# Building a nanobody against Gsl1434, a surface with a tryptophan in its floor

The most distinctive feature of this site is a tryptophan on a strand of the target, exposed enough for a binder to rest against. Tryptophan is large, flat and mostly nonpolar, so it offers a broad contact surface. The target is Gsl1434, a small bacterial protein, and the binder is a nanobody, a single antibody domain that makes most of its contacts through three loops, CDR1, CDR2 and CDR3.

Target sequence, Gsl1434: MLEYILEFPEQLAGKTPDEIARMIGELPVGWQTETLRKGSKKGQGWVLREYNLEGQPTGRMIRWHPGGGRHGPQPYWRVNTFNGKSDIIC

Binder sequence, starting design: EVQLVESGGGLVQPGGSLRLSCAASGFTIYDYDMSWVRQAPGKGLEWVSYIWGGLNVGNYADSVKGRFTISRDNSKNTLYLQMNSLRAEDTASYYCARRGRGYRYGPVWGQGTLVTVSS

Here is the predicted structure of the unmutated complex.
């Protein structure tokens, strides 16, 4: 399920972190759950980030932001893959 | 120092209930994926449940689904396992664990609390 979301990030539209967590079930090895590290919402949000064996970020990530950024007050998703970045309004 | 201390185990009759507690220190429990794992006497480890860091969403093994509920109280930095409709096969030592991060940091385990379900 996680790889499907990374390939087709538009399916995040209108979904909450709770719904996505249920869809994924168990987080794969090498992935971590984190909170936002920057901005006015630091310590909030929900971030899934992939790390390699050396402990470095691979660049793949799914992020839920609670809102208040350039997309207005509504929450949004950001998905980073090796093929690019996507922003999805909830 | 990072520590997990379980409590709330004991002897209970079949059909009874218990609530296990896992007091966490040295880290903020809300930030981590947390698990309950059990070991029946003479058996291997069996994953029971976990709760997603930053969310109020848990997953359960099929053997406990509908009977057990994982939760936490962030103000007390404590993880819980509510166990209802207990059965003899639920007899085990129950451990809470903090999920490791990436490949570099392994899980952190508590010392366990014994649950015995017996007539």
């Amino acid at each position: 399920m996680l790889e499907y979301i990374l390939e087709f990030p538009e399916q995040l539209a209108g979904k909450t972190p709770d719904e996505i967590a249920r869809m994924i079930g168990e987080l794969p090895v090498g992935w971590q759950t984190e909170t936002l590290r920057k901005g006015s919402k630091k310590g909030q949000g929900w971030v899934l980030r992939e790390y390699n064996l050396e402990g470095q970020p691979t660049g793949r990530m799914i992020r839920w932001h609670p809102g208040g950024g350039r997309h207005g007050p509504q929450p949004y998703w950001r998905v980073n893959t090796f093929n690019g970045k996507s922003d999805i309004i909830c | 120092e990072v520590q997990l201390v379980e409590s709330g185990g004991g002897l209970v009759q079949p059909g009874g209930s218990l609530r296990l507690s896992c007091a966490a220190s040295g880290f903020t429990i809300y930030d981590y994926d947390m698990s309950w794992v059990r070991q029946a006497p003479g058996k291997g480890l069996e994953w029971v449940s976990y709760i997603w860091g930053g969310l109020n969403v848990g997953n359960y093994a099929d053997s406990v689904k509908g009977r057990f509920t994982i939760s936490r109280d962030n103000s007390k930095n404590t993880l819980y396992l509510q166990m209802n409709s207990l059965r003899a096969e639920d007899t085990a030592s129950y451990y809470c664990a903090r999920r490791g991060r990436g490949y570099r940091y392994g899980p952190v385990w508590g010392q366990g609390t014994l649950v015995t379900v017996s007539s």

Residues are numbered sequentially along each chain, not by an antibody scheme. Both the structures and the outcomes below are computed; nothing here was measured in a laboratory.

The tryptophan is the target's Trp46. In the starting design, the binder's CDR2 covers it with Trp52 and Leu55, while the backbone of Gly53 hydrogen-bonds to it. Trp52 also reaches the target's Ala21, Ile24 and Leu27. CDR3 works along a neighbouring stretch, from Leu27 to Gln32 and on to Asn52 and Leu53. Each design below changes the template, meaning the best design so far, and replaces it only if predicted to be better.

## L55I

Per the model, L55I probably lowers affinity for the target, and the template is kept. Leu55, in CDR2, packs against the target's Pro17 and Trp46. With isoleucine there, the model no longer places the side chain with confidence. The two residues are equally greasy and equal in size, so the likely difference is shape: isoleucine branches closer to the backbone and may fit this spot less well.

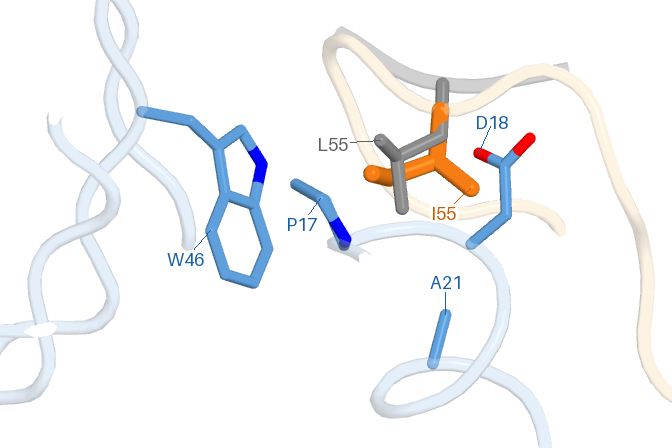
Close-up of L55I, with the old side chain in gray, the new one in orange and the target's Pro17, Asp18, Ala21 and Trp46 in blue. Here and below, any dashes link polar atoms that lie close in one sampled model; the description keeps to bonds found in a majority of the models.

## Y103I

Swapped into the template, the Y103I change is predicted to impair binding, so it is not carried forward. Tyr103 lies in CDR3 and spreads over the target's Val29, Gly30, Asn52 and Leu53. The position of Ile103 is left uncertain. A plausible reason is that isoleucine, smaller and without an aromatic ring, cannot cover the same area.

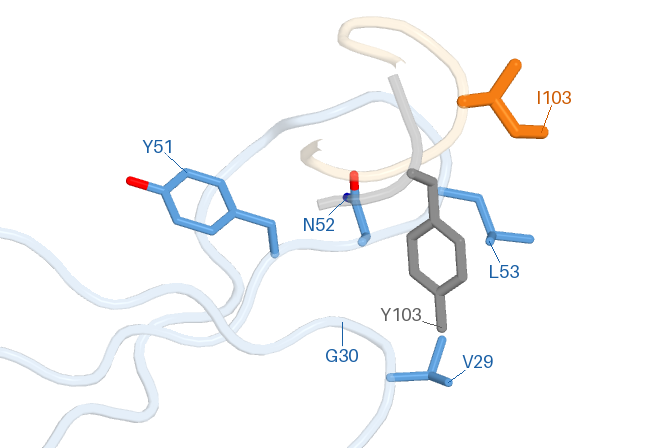
Close-up of Y103I beside the target's Val29, Gly30, Tyr51, Asn52 and Leu53.

## G102R

Introduced into this binder, G102R is a predicted setback for binding, and the template stands. Gly102, in CDR3, has no side chain; its contribution is a hydrogen bond from its own backbone to the target's Gln32. The model gives no reliable placement for Arg102. Arginine is long and charged, and it probably needs room that glycine does not.

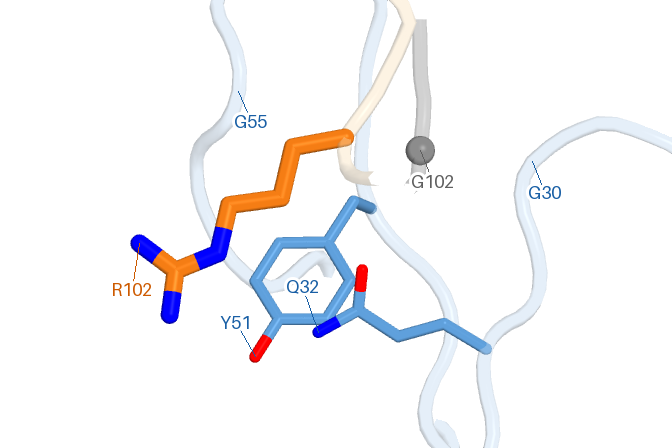
Close-up of G102R beside the target's Gly30, Gln32, Tyr51 and Gly55.

## Y50M

Per the model, Y50M probably does not alter affinity for the target; the template remains in place. Tyr50, in CDR2, uses its side chain to hydrogen-bond to the backbone of the target's Gly25. Met50 cannot replace that bond and settles into no lasting contact of its own. The binder's Arg99 also loses a hydrogen bond to the backbone of the target's Trp31. The contacts alone would suggest a loss, so they do not explain the even result.

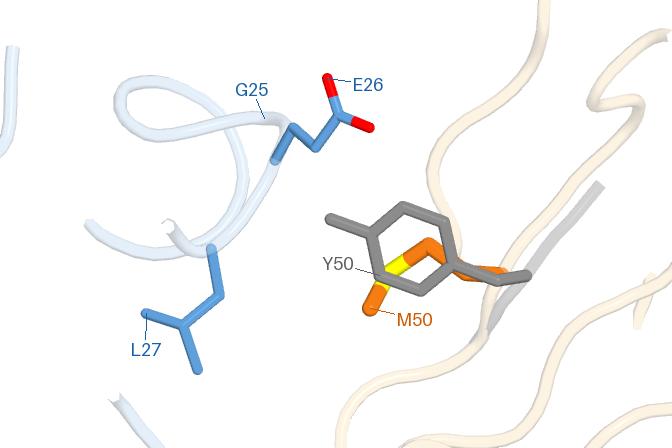
Close-up of Y50M beside the target's Gly25, Glu26 and Leu27.

## G102Y

Swapped into the template, the G102Y change is predicted to impair binding, and it is dropped. The glycine's backbone hydrogen bond to the target's Gln32 is again the contact at stake, and Tyr102 has no dependable position in the model. Tyrosine is uncharged, unlike arginine, yet it fares no better than G102R did in kind. What the two share is bulk, which is the likelier problem here.

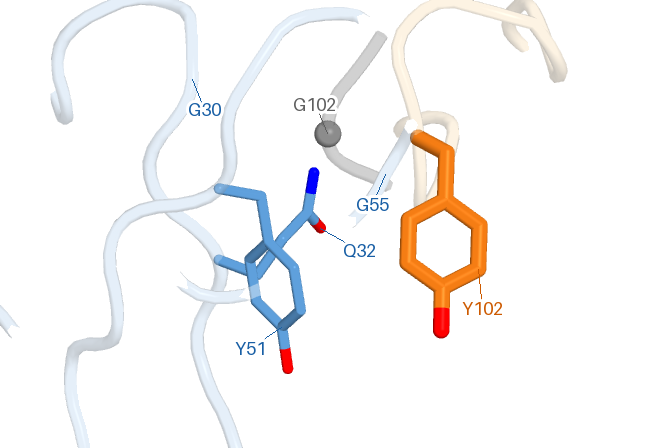
Close-up of G102Y beside the target's Gly30, Gln32, Tyr51 and Gly55.

## L55A

Introduced into this binder, L55A is predicted to be a large setback for binding, so the template is unchanged. Leu55 covers part of the target's Pro17 and Trp46. Alanine keeps the nonpolar character but only a stub of the side chain, and the model cannot settle where it sits. The likely cost is lost nonpolar surface against the tryptophan.

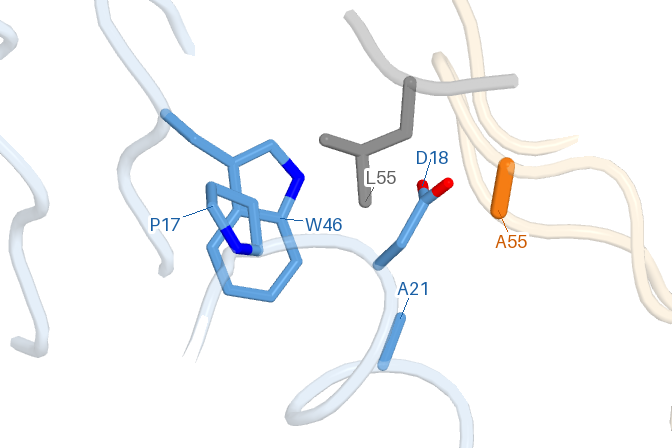
Close-up of L55A beside the target's Pro17, Asp18, Ala21 and Trp46.

## D33G, Y50I, W52N and R101A

Per the model, the combination of D33G, Y50I, W52N and R101A probably lowers affinity for the target by a wide margin, and the template stays. In that template, Asp33 of CDR1 hydrogen-bonds to the target's Thr33, and Tyr50 to the backbone of Gly25. Trp52 packs against Ala21, Ile24, Leu27 and Trp46. Arg101 of CDR3 rests on Gln32 but lies near the target's Arg37, which carries the same charge. None of the four replacements is placed with confidence. Together they remove hydrogen-bonding groups and a large aromatic ring, but this design cannot say which loss matters most.

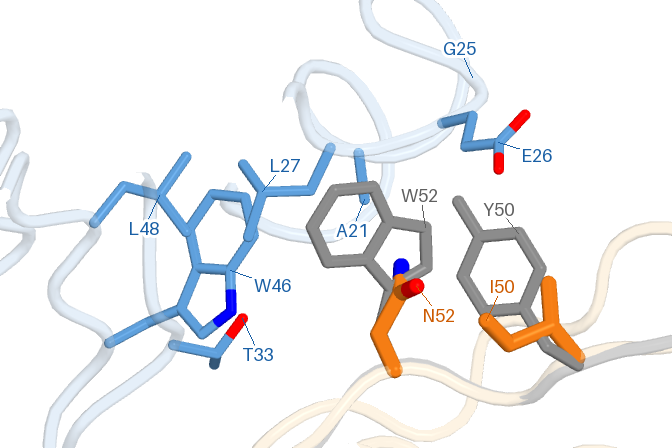
Close-up of W52N and Y50I, with the variant laid onto the earlier design's pose, beside the target's Ala21, Gly25, Glu26, Leu27, Thr33, Trp46 and Leu48.

## W52A

Swapped into the template, the W52A change is predicted to impair binding severely, and it is not kept. This design tests position 52 alone. Trp52 is the CDR2 residue that touches the target's Ala21, Ile24, Leu27 and Trp46, a mostly nonpolar group. Ala52 has no trustworthy placement among them. The natural inference is that a small methyl group cannot fill the space of a broad aromatic side chain.

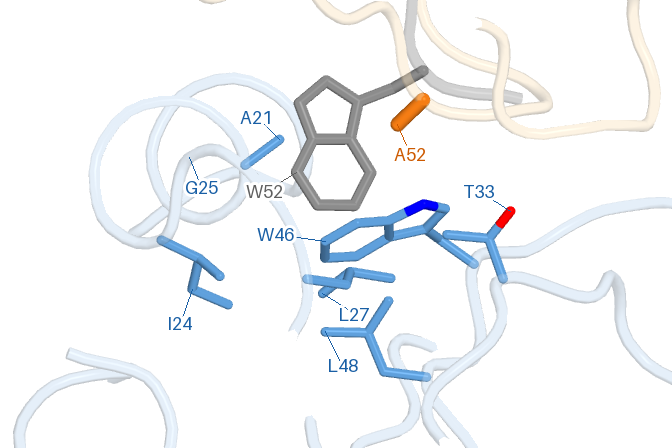
Close-up of W52A beside the target's Ala21, Ile24, Gly25, Leu27, Thr33, Trp46 and Leu48.

## Y50I

Introduced into this binder, Y50I is a predicted setback for binding; the template is retained. Tyr50's hydrogen bond to the backbone of the target's Gly25 has no counterpart in isoleucine, whose position is unclear. The missing bond cannot be the whole story, because Y50M gives it up too and comes out even. Isoleucine's stiffer, branched shape may suit the position less than methionine's flexible chain.

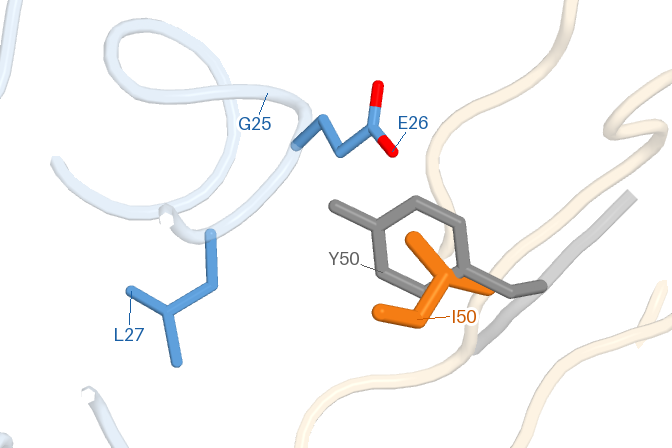
Close-up of Y50I beside the target's Gly25, Glu26 and Leu27.

## R99I

Per the model, R99I probably lowers affinity for the target, so the template does not change. Arg99, in CDR3, hydrogen-bonds through its side chain to the backbone of the target's Leu27, Pro28 and Trp31, and also packs against Leu27. Ile99 is not confidently located. Isoleucine is nonpolar and cannot form side-chain hydrogen bonds, which probably accounts for much of the loss.

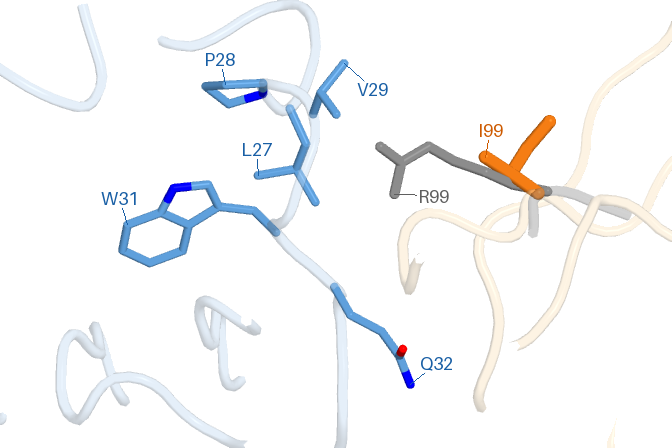
Close-up of R99I beside the target's Leu27, Pro28, Val29, Trp31 and Gln32.

## Y50F

Swapped into the template, the Y50F change is predicted not to alter binding, and the template is left as it was. Phenylalanine is tyrosine without the hydroxyl group, so the hydrogen bond to the backbone of the target's Gly25 goes, leaving only a faint touch on that glycine. As with Y50M, Arg99 loses its bond to the Trp31 backbone. The even outcome suggests that Tyr50's hydrogen bond contributes little in this template.

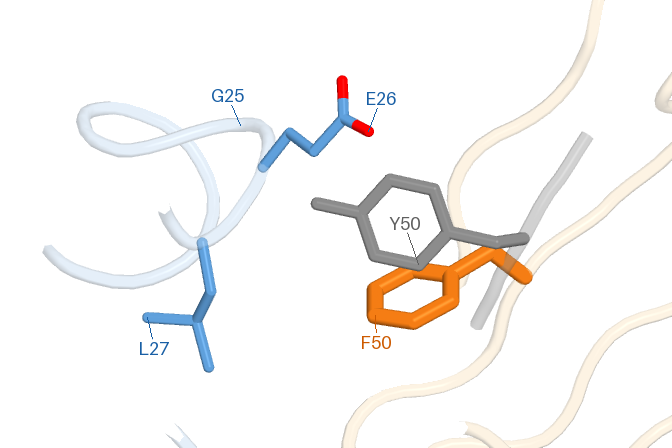
Close-up of Y50F beside the target's Gly25, Glu26 and Leu27.

## Y103N

Introduced into this binder, Y103N is a predicted setback for binding, and it goes no further. Tyr103 lies across the target's Val29, Gly30, Asn52 and Leu53. Asn103 is polar and much smaller, and the model is unsure where it goes. Like isoleucine before it, asparagine lacks the aromatic ring, so lost coverage is again a reasonable inference.

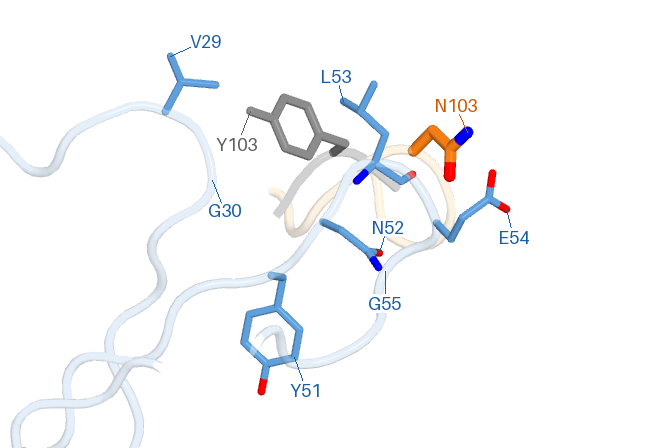
Close-up of Y103N beside the target's Val29, Gly30, Tyr51, Asn52, Leu53, Glu54 and Gly55.

## Y50M, W52F, G53A and Y103G

Per the model, the combination of Y50M, W52F, G53A and Y103G probably boosts affinity for the target, and it becomes the new template. Met50 now packs against the target's Glu26 and Leu27, contacts it did not make when tried alone. Phe52 keeps Ala21, Leu27 and Trp46 but lets go of Ile24. Ala53 rests on Thr33, where Gly53 had used its backbone to bond to Trp46. Gly103 trades the tyrosine's broad coverage for a hydrogen bond between its backbone and that of the target's Leu53.

Other binder residues shift as well. Asp33 gains a hydrogen bond to the backbone of Thr33, Asn59 gains one to the backbone of Ala21, and the framework residue Trp47 meets Glu26. Arg99 loses its bond to the Trp31 backbone. The gain may reflect this wider rearrangement, and it belongs to the four edits jointly.

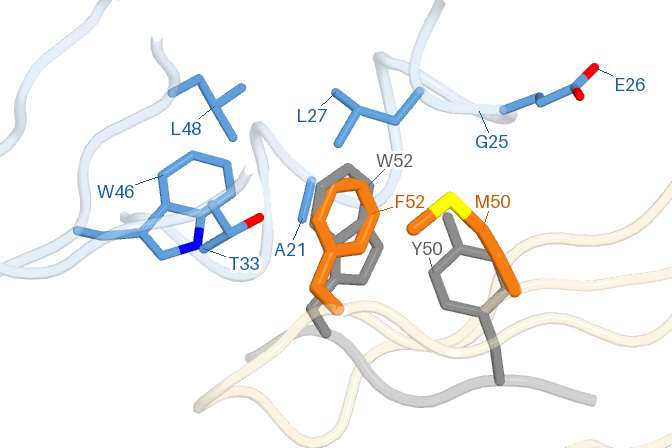
Close-up of W52F and Y50M beside the target's Ala21, Gly25, Glu26, Leu27, Thr33, Trp46 and Leu48.

## G103F

Swapped into the new template, the G103F change is predicted to impair binding, so the template holds. Phe103 packs against the target's Leu53, but the backbone-to-backbone hydrogen bond that Gly103 made with the same residue is gone. An aromatic ring is therefore not enough at this position in the new setting. Perhaps the bulky side chain disturbs the close backbone approach that glycine allows.

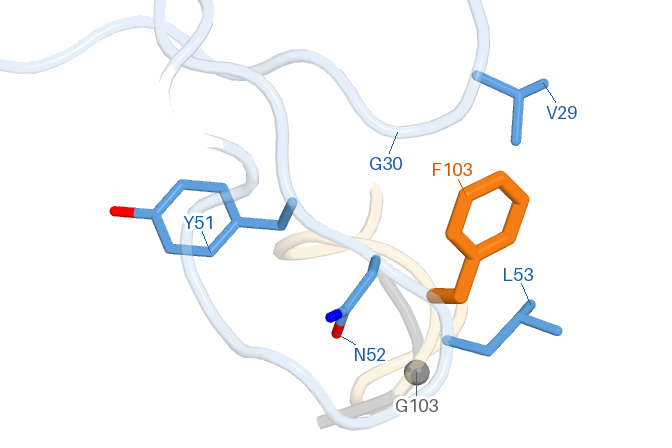
Close-up of G103F beside the target's Val29, Gly30, Tyr51, Asn52 and Leu53.

## A53H, V57K, R99Y and R104S

Introduced into this binder, the set A53H, V57K, R99Y and R104S is predicted to be a large setback for binding, and the template is kept. Ala53 had packed against the target's Thr33, and Val57 against Asp18, Ala21 and Arg22. Arg99 had bonded to the backbone of Leu27 and Pro28 while covering Leu27, and Arg104 had only grazed Leu53 and Gly55. All four new side chains lack a confident position. One possible factor is that V57K brings a positive charge near the target's Arg22, but the edits came together and the blame cannot be divided.

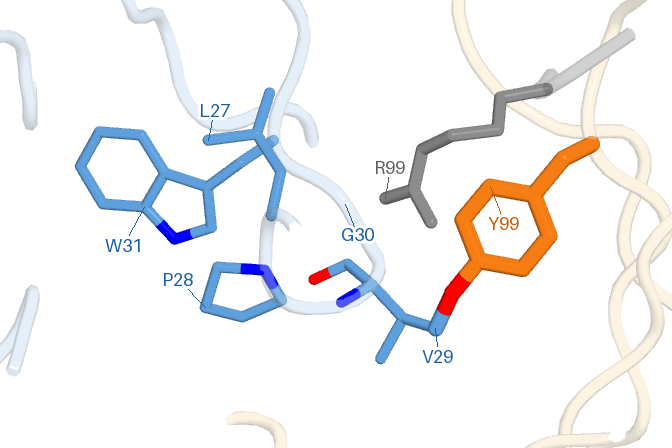
Close-up of R99Y beside the target's Leu27, Pro28, Val29, Gly30 and Trp31.

## M50Y

Per the model, M50Y probably lowers affinity for the target, and Met50 stays in the template. Tyr50 forms a side-chain hydrogen bond to the backbone of the target's Leu27, replacing methionine's packing on Glu26 and Leu27. Elsewhere, Trp47 loses Glu26 and Asn59 loses its bond to the backbone of Gly25. One new hydrogen bond apparently does not repay those losses. This reversal also indicates that methionine helps in the current template, though it made no difference in the starting design.

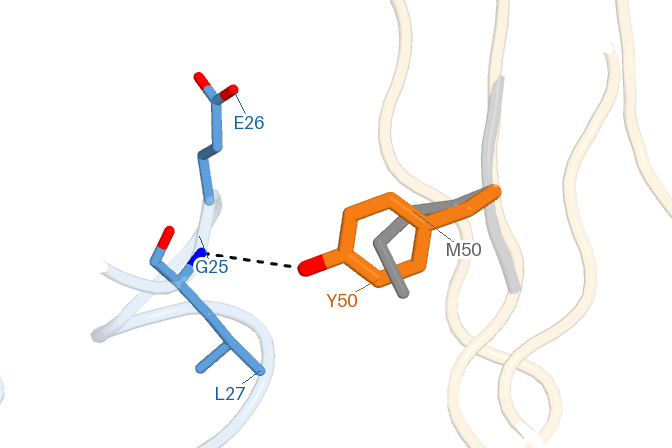
Close-up of M50Y, with the old binder laid onto the new pose, beside the target's Gly25, Glu26 and Leu27.

## G54F

Swapped into the template, the G54F change is predicted to boost binding strongly, and it is carried forward. Gly54, in CDR2, has no lasting contact with the target. Phe54 packs against the target's Thr33, Glu34 and Thr35, extending the loop's reach along that strand. The likely reason is simple: a large aromatic side chain buries surface where glycine had nothing to offer.

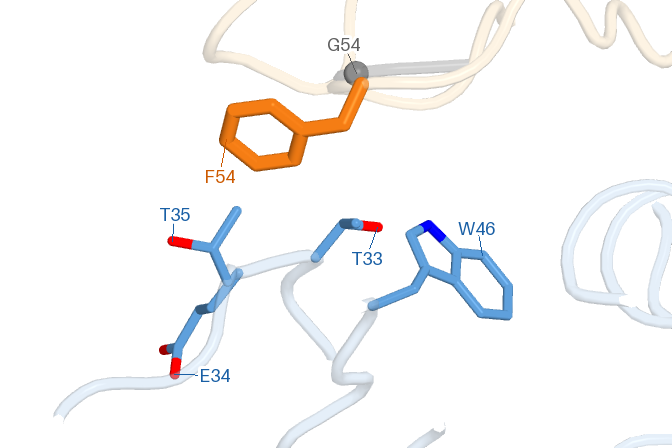
Close-up of G54F beside the target's Thr33, Glu34, Thr35 and Trp46.

## L55I in the current template

Introduced into this binder, L55I is a predicted improvement for binding, and it joins the template. Leu55 here touches the target's Pro17, Asp18 and Trp46, whereas Ile55 keeps only Trp46. Fewer contacts would not suggest a gain, so the contacts leave this result unexplained. The same edit is predicted to be a setback in the starting design. Its effect evidently depends on the surrounding residues, several of which have changed since.

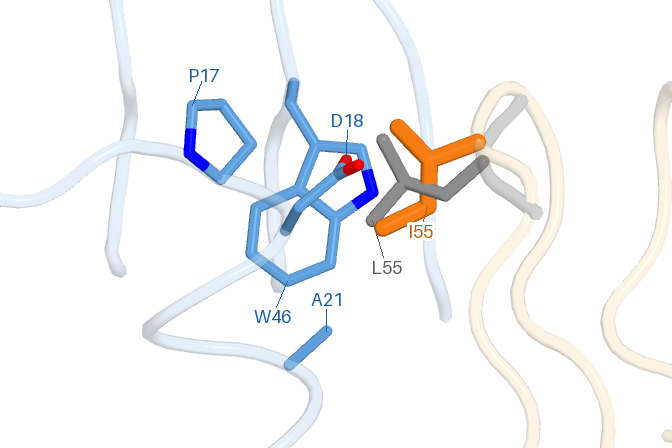
Close-up of L55I in the current template beside the target's Pro17, Asp18, Ala21 and Trp46.

## R101T

Per the model, R101T probably does not alter affinity for the target, and the template keeps its arginine. Arg101, in CDR3, packs against the target's Gln32 and Tyr51. Thr101 holds on to Gln32 but gives up Tyr51. The even result suggests that neither the positive charge nor the contact with Tyr51 counts for much here.

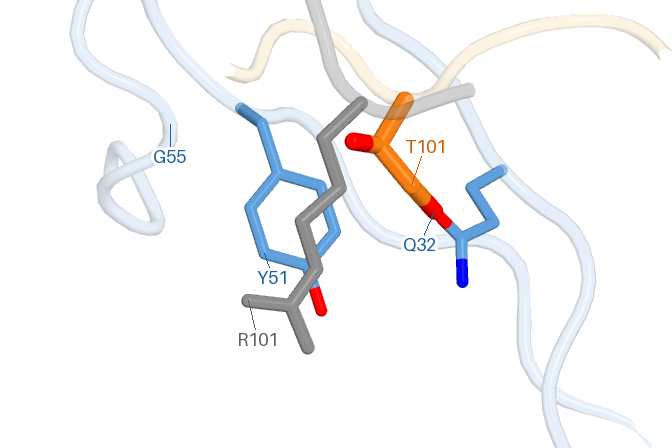
Close-up of R101T beside the target's Gln32, Tyr51 and Gly55.

## The best design

The best design overall is the template that R101T left in place. It differs from the starting design by Y50M, W52F, G53A, G54F, L55I and Y103G, and it is predicted to bind far better.

Binder sequence, best design: EVQLVESGGGLVQPGGSLRLSCAASGFTIYDYDMSWVRQAPGKGLEWVSMIFAFINVGNYADSVKGRFTISRDNSKNTLYLQMNSLRAEDTASYYCARRGRGGRYGPVWGQGTLVTVSS

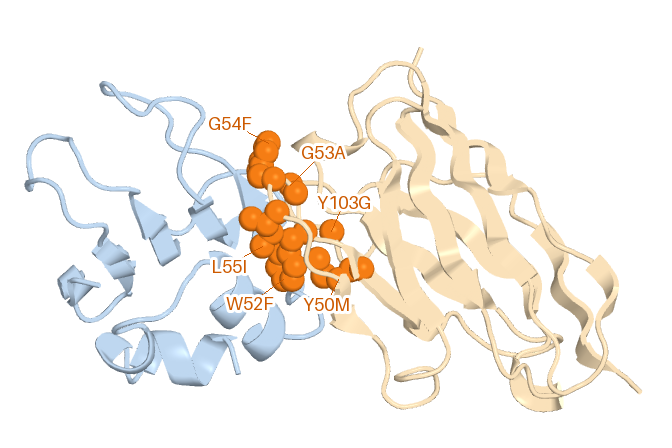
The whole final complex, with the target in pale blue, the binder in pale orange and the side chains that differ from the start as orange spheres.

## What this target wants from a binder

The predictions favor a CDR2 that lays nonpolar side chains over the target's Trp46 and its neighbours. Position 52 appears to need an aromatic residue: tryptophan serves in the starting design and phenylalanine in the best one, while alanine alone is strongly disfavored. Position 55 calls for a sizeable nonpolar side chain. Alanine is far too small there, and the choice between leucine and isoleucine depends on the rest of the loop. Position 54 gives the clearest single gain, with phenylalanine covering Thr33, Glu34 and Thr35.

Position 50 is also sensitive to context. Methionine is favored over tyrosine in the later template, but methionine, phenylalanine and tyrosine are about equal in the starting design, where isoleucine is worse. Alanine at position 53 arrived with other edits, so its own share is unknown.

In CDR3, the predictions favor keeping Arg99, whose side chain hydrogen-bonds to the target's exposed backbone around Leu27 and Pro28. Position 102 is best left as glycine, since both larger residues tried there, in the starting design, are disfavored. Position 103 has no fixed rule: tyrosine is preferred to isoleucine or asparagine at the start, yet glycine is preferred to phenylalanine later. Position 101 tolerates threonine in place of arginine.

Asp33, Val57, Asn59 and Trp47 also touch the target in the best design. The first two were changed only within losing combinations and the last two never, so keeping them is the cautious choice rather than a tested lesson. The main things to avoid are shrinking the nonpolar side chains that cover Trp46, removing Arg99, and assuming that an edit's effect in one template will hold in another.